# Helices against a β-sheet: a minibinder on ribosomal protein uL14

## The covered surface

The surface in question is a patch of β-strands with loops at its edge. Phe22 and Asn23 lie on one strand, Arg38 on another, and Gly53 to Tyr57 on a third. Lys51, Glu52 and the loop from Asp86 to Lys88 form the rim. The patch is mixed: Phe22 and Val55 are nonpolar, Arg38 is positively charged, and Glu52 and Glu54 are negatively charged.

The target is uL14, a protein of the large ribosomal subunit, here from Cytomitobacter and possibly shown as a single domain. The binder is a 68-residue helical minibinder that meets the patch with helices 3 and 4. Every structure and every binding effect described here is computed from models; none has been tested in the laboratory.

Target sequence: MIYKETILNVADNSGAKKVKCFNMGSRNGDARVGHKIRVSVRRAEPNANVKEGEVHYAVIVRTKSMIYRKNGLKWRSGDNAVVLVDAKGKMLGTRVLGCVARESGATDSAITSRALKVY

Starting binder sequence: PSKKELRRMLLEIARYPESEWRRRFKRILKVFSSYEVSKVLMELEEYFSDDDFNRMIDIVLELRAENQ

This is the structural model for those sequences.
């Protein structure tokens, strides 16, 4: 489960490497793949356009938590990861790194179209 | 413009109707960067309701996207 204060990897090429979720908008305080959440940057590449402490929106693309799909299949990832987006929903990066859950494209299909592997 | 002045301005916003918040944030963002504003707003999270805080963060991020 992703909760307030969860540290997540960044699965895009924006320059951010680690972010902390400070708000999910969820009633029970958790968030799922495909949800837009609010994060602050905890680690970034030295010369990246994003800085530590910056606040951004992000969309969850992978979680360690099990996802239960309508067809009875289950899926989970080895890590928790997001991609950064702006208020208009546009990704800050141009490329998604690693695998993404198919559910992440429910908010913005560009995420799944830029991914090498979708589960 | 100082961090103490920014802190006071942000705390004061919640005393106005929500319909005025966007205009007031626009004025603040003419003086302070969106980075400075969001950073200080994160430090003030405990002084606002969750709904107010989330709306304030959204306003700042929306205004930042409009200026790009």

All changes are made in the binder, several at a time. Each candidate is compared with the reference, the best design so far, which at first is the starting design.

## Val55 and its neighbors

The first candidate combines Tyr35→Gly, Met42→Glu and Leu61→Phe. In the reference, Tyr35 hydrogen-bonds to the backbone of the target's Glu52 and covers Gly53 and Glu54. Met42 rests on the target's Phe22 and Val55, and Leu61 on its Val55, His56 and Tyr57. Judged against the reference, the triple variant's predicted hold on the target is far looser, so the reference stays. The model gives no reliable placement, so no new contacts can be read. One likely factor is Glu42, which puts a charge where a nonpolar side chain met nonpolar residues.

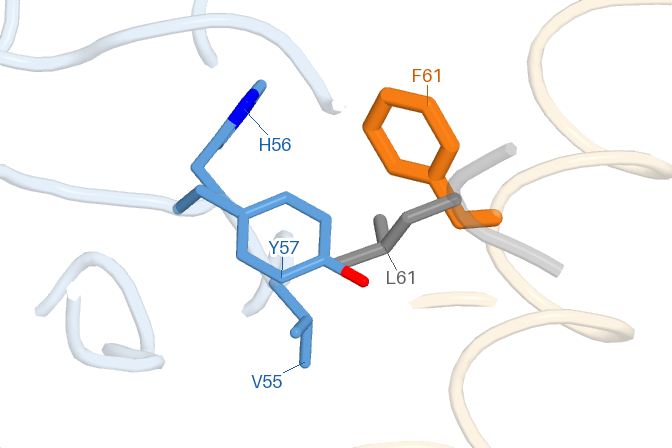
Close-up of Leu61→Phe, with the old side chain in gray, the new one in orange and the target's Val55, His56 and Tyr57 in blue. Dashes in these pictures mark polar contacts in a single prediction; only those that persist from model to model count as bonds in the text.

The second candidate carries Phe53→Met, Leu61→Phe and Arg64→Ala. Phe53 sits on the target's Phe22, and Leu61 is as before. Arg64 hydrogen-bonds to the backbone of the target's Val55 and to His56. What this set does to predicted binding, relative to the reference, is reduce it sharply; the reference is kept. The new interface is not modelled with confidence. Ala64 cannot replace the side-chain hydrogen bonds of Arg64, which may account for part of the loss.

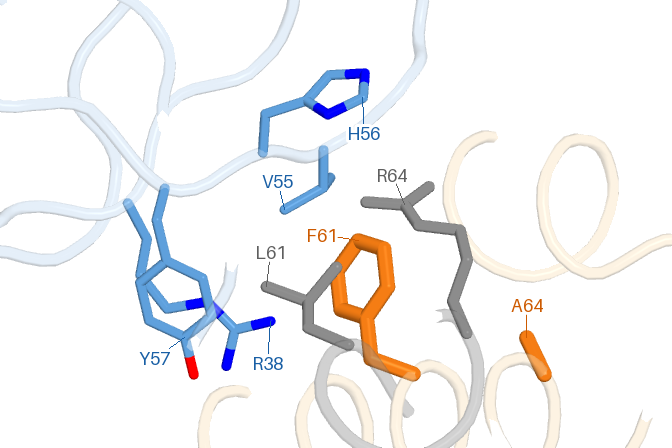
Close-up of Leu61→Phe and Arg64→Ala, with the target's Arg38, Val55, His56 and Tyr57.

Next come Glu45→Leu, Asp58→Asn and Ala65→Ser. Glu45 forms a salt bridge with the target's Lys4. Asp58 forms one with Arg38 and also hydrogen-bonds to Tyr57. Ala65 only grazes Ala87 and Lys88. In this variant, the binder's hold on the target is predicted to be much weaker, and the reference does not change. Its contacts cannot be trusted enough to describe. Asn58 is neutral, so it cannot keep the salt bridge to Arg38, a plausible contributor.

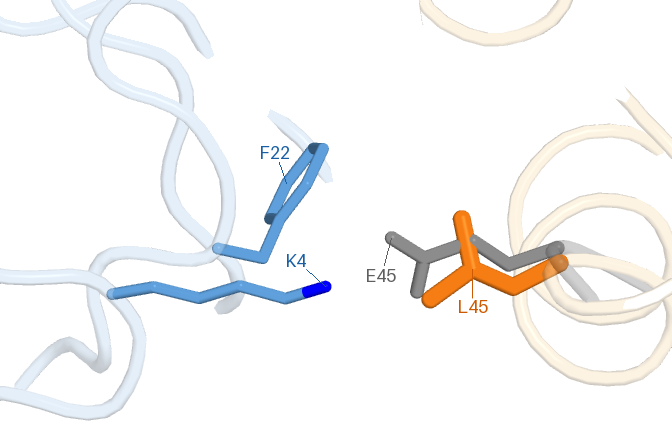
Close-up of Glu45→Leu, laid onto the reference's pose, with the target's Lys4 and Phe22.

## The Phe22 patch

This candidate brings Met42→Ile, Phe53→Ile and Glu62→Asn. Met42 and Phe53 both cover the target's Phe22, Met42 also reaching Val55, while Glu62 has only a slight contact with Ala87. Swapped into the reference, the three changes are predicted to impair binding, plainly though not drastically. The reference stands. No dependable contacts emerge for the new residues. Ile53 lacks the aromatic ring that Phe53 sets against Phe22, which may be part of the cost.

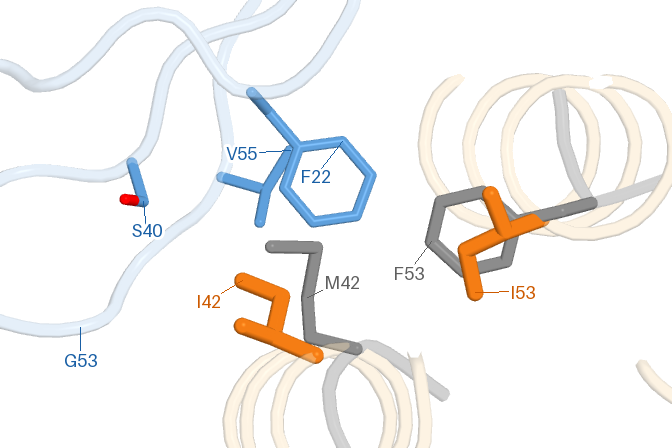
Close-up of Met42→Ile and Phe53→Ile, with the target's Phe22, Ser40, Gly53 and Val55.

The following candidate joins Tyr35→Asn, Glu45→Trp and Arg64→Tyr. It replaces the residue over the target's Gly53 and Glu54, the partner of Lys4, and the hydrogen-bonding Arg64 beside Val55 and His56. Judged against the reference, this variant's predicted hold on the target is far looser, and nothing is carried forward. The modelled pose is too uncertain to interpret. Asn35 is much smaller than tyrosine and has no ring to cover Gly53 and Glu54, a possible reason.

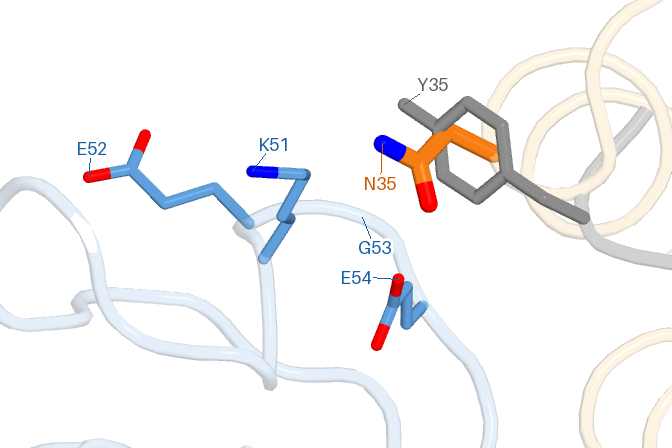
Close-up of Tyr35→Asn, with the target's Lys51, Glu52, Gly53 and Glu54.

Another candidate makes the changes Glu45→Phe, Leu61→Met and Ala65→Trp. The old residues are the salt-bridge partner of the target's Lys4, the nonpolar contact with Val55, His56 and Tyr57, and a small residue at the edge of Ala87 and Lys88. What the set does to predicted binding, relative to the reference, is reduce it by a wide margin. The reference remains. Where the new side chains settle is unclear. Trp65 is far larger than alanine and may crowd the rim.

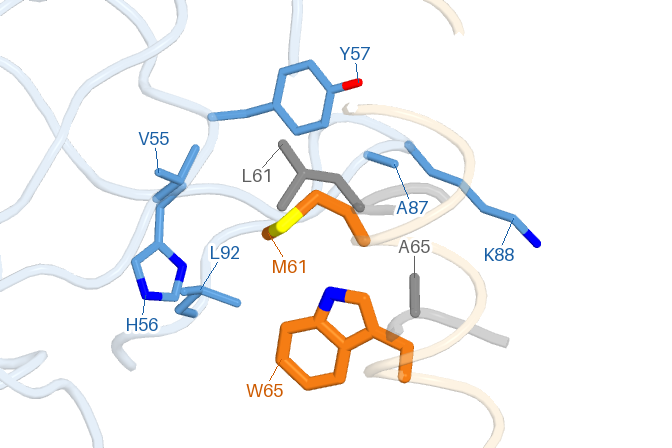
Close-up of Leu61→Met and Ala65→Trp, with the target's Val55, His56, Tyr57, Ala87, Lys88 and Leu92.

Glu45→Ser, Phe53→Leu and Asp58→Lys form the next set. They alter the salt bridge to the target's Lys4, the contact with Phe22, and the pairing with Arg38 and Tyr57. In this variant, the binder's predicted hold on the target is much weaker; the reference is retained. The model cannot settle on an interface. Lys58 would bring a positive charge toward the positive Arg38, and that repulsion probably hurts.

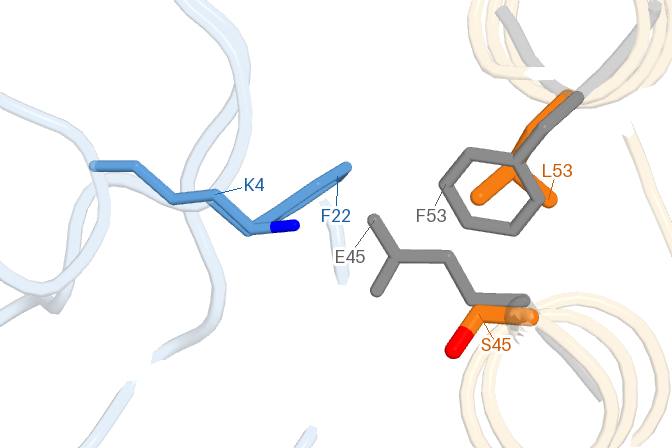
Close-up of Glu45→Ser and Phe53→Leu, laid onto the reference's pose, with the target's Lys4 and Phe22.

The next candidate contains Met42→Phe, Phe53→Glu and Ala65→Met. Two of the old residues cover the target's Phe22, and Ala65 lightly touches Ala87 and Lys88. Swapped into the reference, these changes are expected to impair binding severely, so the reference holds. No contact in the new model is secure. Glu53 would set a charged group against nonpolar Phe22, a poor match that may explain some of the drop.

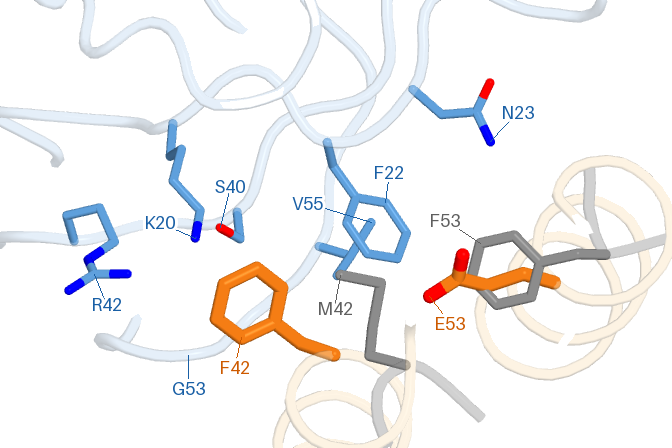
Close-up of Met42→Phe and Phe53→Glu, with the target's Lys20, Phe22, Asn23, Ser40, Arg42, Gly53 and Val55.

## Arg38 and the Val55–Tyr57 strand

Here the changes are Tyr35→Phe, Leu61→Phe and Glu62→Gln. Tyr35 bonds to the target's Glu52 backbone, Leu61 covers Val55 to Tyr57, and Glu62 lies at the edge of Ala87. Judged against the reference, the variant's computed hold on the target is far looser. The reference carries on. Again the contacts cannot be read reliably. The ring of Phe61 is bulkier than leucine and may fit poorly, though this change has never been tried alone.

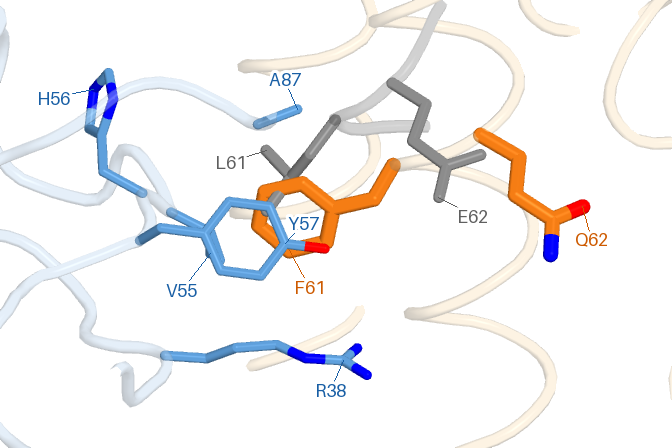
Close-up of Leu61→Phe and Glu62→Gln, with the target's Arg38, Val55, His56, Tyr57 and Ala87.

A further candidate unites Ser38→Tyr, Phe53→Leu and Asp58→Met. Ser38 is a small residue against the target's Val55; Phe53 meets Phe22, and Asp58 pairs with Arg38 and Tyr57. What this set does to predicted binding, relative to the reference, is reduce it heavily, and the reference is unchanged. The model offers no firm new contacts. Tyr38 is much larger than serine and may not fit against Val55.

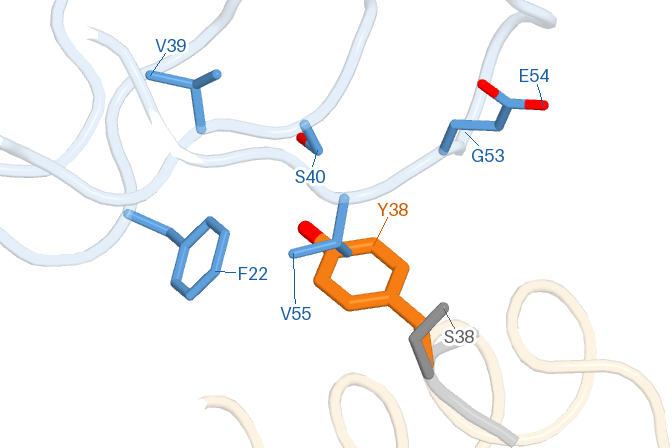
Close-up of Ser38→Tyr, laid onto the reference's pose, with the target's Phe22, Val39, Ser40, Gly53, Glu54 and Val55.

Then come Glu45→Gln, Asp58→Asn and Leu61→Tyr. The first two replace acidic residues that pair with the target's Lys4 and Arg38; the third replaces the nonpolar contact with Val55, His56 and Tyr57. In this variant, the binder's hold on the target is predicted to be much weaker. The reference stays in place. The new arrangement is not resolved. Losing the negative charge at Asp58 is a reasonable suspect, but not an isolated one.

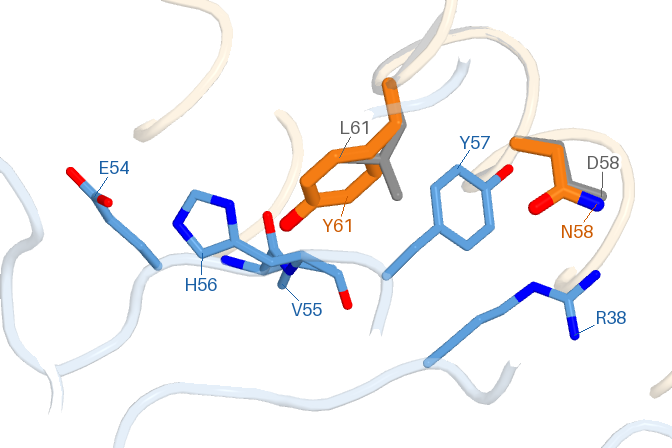
Close-up of Leu61→Tyr and Asp58→Asn, laid onto the reference's pose, with the target's Arg38, Glu54, Val55, His56 and Tyr57.

The next set is gentler on paper: Asp58→Glu, Leu61→Ile and Glu62→Lys. Asp58 holds the target's Arg38 and Tyr57, Leu61 covers Val55 to Tyr57, and Glu62 brushes Ala87. Swapped into the reference, the set is predicted to impair binding greatly, and the reference survives. The pose is again undetermined. Glu58 keeps the charge but is longer than aspartate, so it may not fit the same pairing.

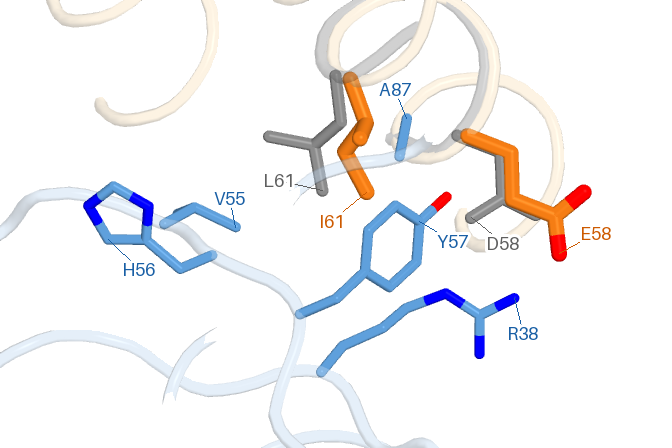
Close-up of Leu61→Ile and Asp58→Glu, laid onto the reference's pose, with the target's Arg38, Val55, His56, Tyr57 and Ala87.

## Lys4 and the acidic rim

This candidate has Lys26→Glu, Lys39→Arg and Glu45→Arg. Lys26 and Lys39 have no steady contact with the target, while Glu45 holds its salt bridge to the target's Lys4. Judged against the reference, the variant's predicted hold on the target is firmer, and all three changes pass into a new reference. Arg39 now lightly touches the target's Glu52, Gly53 and Glu54, and Arg45 sits near the like-charged Lys4. Asn54 packs against Asn23 rather than Arg38, and Ile57 gains Val55. Tyr35 loses its hydrogen bond to Glu52 and its contact with Gly53. Arg39's attraction to the acidic rim may help, but the contacts do not clearly explain the gain.

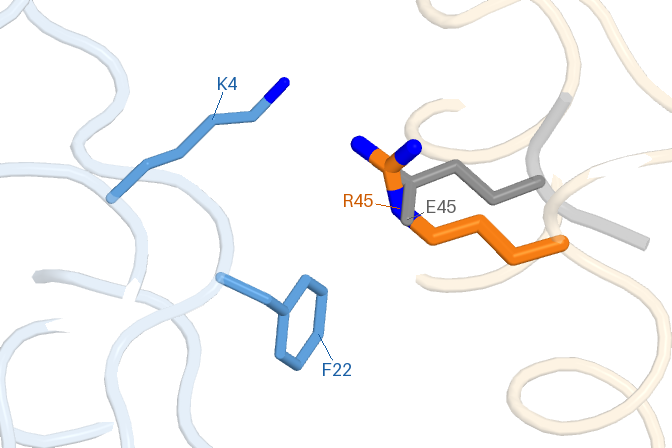
Close-up of Glu45→Arg, with the target's Lys4 and Phe22.

## Asn23, Arg38 and the helix 4 contacts

On the new reference, the next candidate adds Phe53→Leu, Asn54→Gln and Asp58→Glu. Phe53 covers the target's Phe22, Asn54 packs on and hydrogen-bonds to Asn23, and Asp58 pairs with Arg38 and Tyr57. What the set does to predicted binding, relative to the reference, is reduce it strongly; the reference is kept. This time the contacts are visible. Leu53 still meets Phe22, and Gln54 keeps Asn23 and adds Phe22. Glu58, however, barely reaches Arg38, and its bond to Tyr57 is gone. Ser38, Arg39 and Leu61 gain contacts, while Ala65 loses Lys88. The lost salt bridge at position 58 is the likeliest cost.

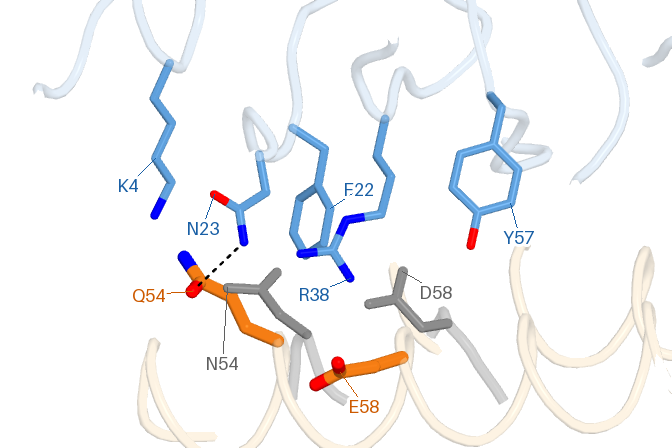
Close-up of Asn54→Gln and Asp58→Glu, with the target's Lys4, Phe22, Asn23, Arg38 and Tyr57.

Ser38→Asp, Met42→Phe and Leu61→Ala follow. All three old residues touch the target's Val55; Met42 also covers Phe22, and Leu61 also covers His56 and Tyr57. In this variant, the binder's hold on the target is predicted to be much weaker, so the reference stays. The model yields no trustworthy contacts. Ala61 is much smaller than leucine and probably covers less of the strand.

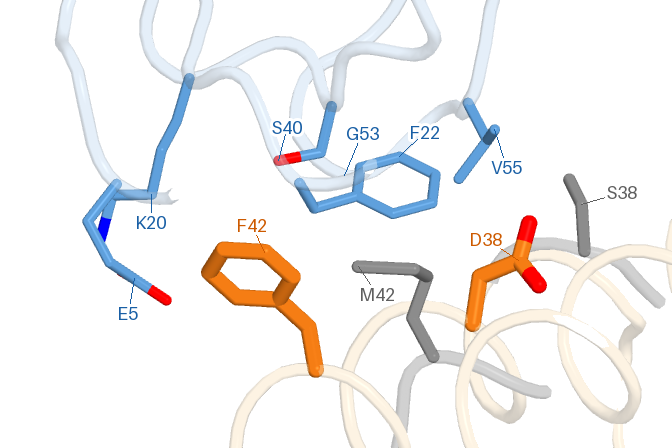
Close-up of Met42→Phe and Ser38→Asp, with the target's Glu5, Lys20, Phe22, Ser40, Gly53 and Val55.

Another candidate introduces Ser38→Thr, Tyr47→Arg and Asn54→Leu. Ser38 packs on the target's Val55, Tyr47 has no steady contact, and Asn54 packs on and hydrogen-bonds to Asn23. Swapped into the reference, these changes are predicted to boost binding, and all three become part of the new reference. Thr38 keeps Val55, and Arg47 still makes no steady contact. Leu54 gives up the hydrogen bond but packs on Asn23 and Arg38. Tyr35 regains the Glu52 backbone and Gly53 and adds Lys51, while Ile57 loses Phe22 and Val55. The fuller Tyr35 contacts may underlie the gain, though no single change can be credited.

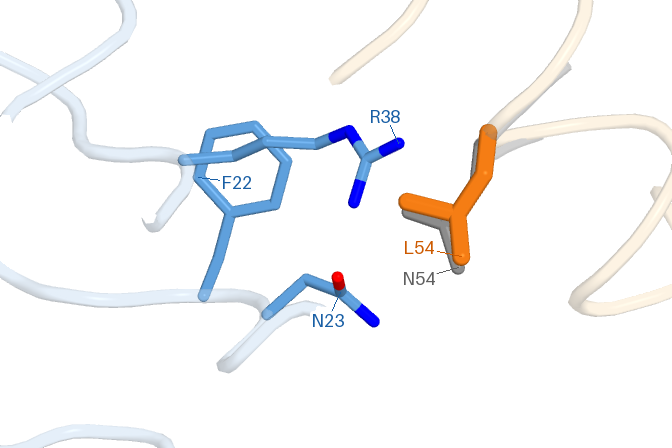
Close-up of Asn54→Leu, with the target's Phe22, Asn23 and Arg38.

From there, a candidate applies Leu54→Val, Glu62→Pro and Glu66→Lys. Leu54 packs on the target's Asn23 and Arg38, Glu62 on Ala87, and Glu66 lies close to Lys88. Judged against the reference, the variant's predicted hold on the target is far looser, and the reference stands. Val54 and Pro62 keep their predecessors' contacts, and Lys66 shifts toward Asp86. Asp50 gains a salt bridge with Lys4 and Ile57 regains Phe22, but Tyr35 loses Lys51, Glu52 and Gly53. Proline is poorly suited to the middle of a helix, which may disturb the binder itself.

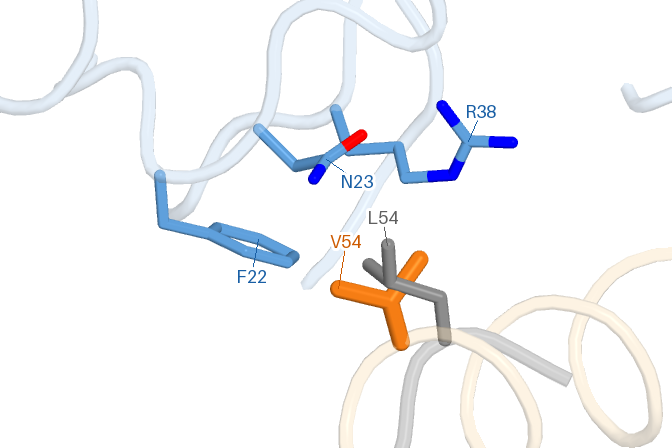
Close-up of Leu54→Val, with the target's Phe22, Asn23 and Arg38.

## The whole interface

The best design overall is therefore the reference with Lys26→Glu, Ser38→Thr, Lys39→Arg, Glu45→Arg, Tyr47→Arg and Asn54→Leu. It is predicted to bind far better than the starting design, through a confidently modelled interface.

Best design: PSKKELRRMLLEIARYPESEWRRRFERILKVFSSYEVTRVLMELRERFSDDDFLRMIDIVLELRAENQ

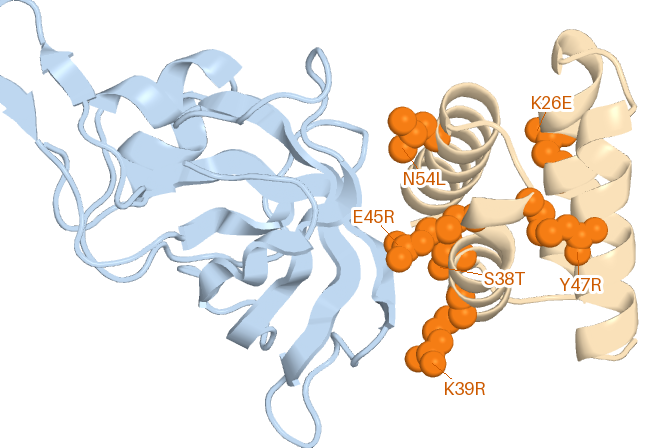
The whole final complex, with the target in pale blue, the binder in pale orange and the side chains that differ from the start as orange spheres.

## What this target wants from a binder

The predictions favor a nonpolar core with polar anchors around it. Met42 and Phe53 cover the target's Phe22, and Leu61 covers Val55 and Tyr57. Every replacement tried at these positions sits in a weaker set, including conservative ones, although Leu53 still reaches Phe22 when its contacts can be seen. Charge at 42 or 53 looks especially unwise. Position 38, against Val55, seems to prefer a small side chain: serine and threonine both appear in favored designs, while tyrosine and aspartate do not.

Among the anchors, Asp58 pairs with the target's Arg38, and neutral, positive or longer acidic substitutes all appear in weaker sets. Arg64 bonds to the Val55 backbone and to His56, and neither alanine nor tyrosine appears in a favored set. Tyr35 serves the Glu52 backbone and Gly53, though one improved design manages without those two contacts.

Other positions are more open. The salt bridge from Glu45 to Lys4 appears dispensable, since arginine there belongs to an improved set. Position 54 accepts asparagine or leucine, and valine keeps leucine's contacts, so that set's decline cannot be pinned on it. At the rim, the predictions favor keeping Ala65 small and avoiding proline at 62. Because the changes always came in groups, these are preferences to test one at a time, not settled rules.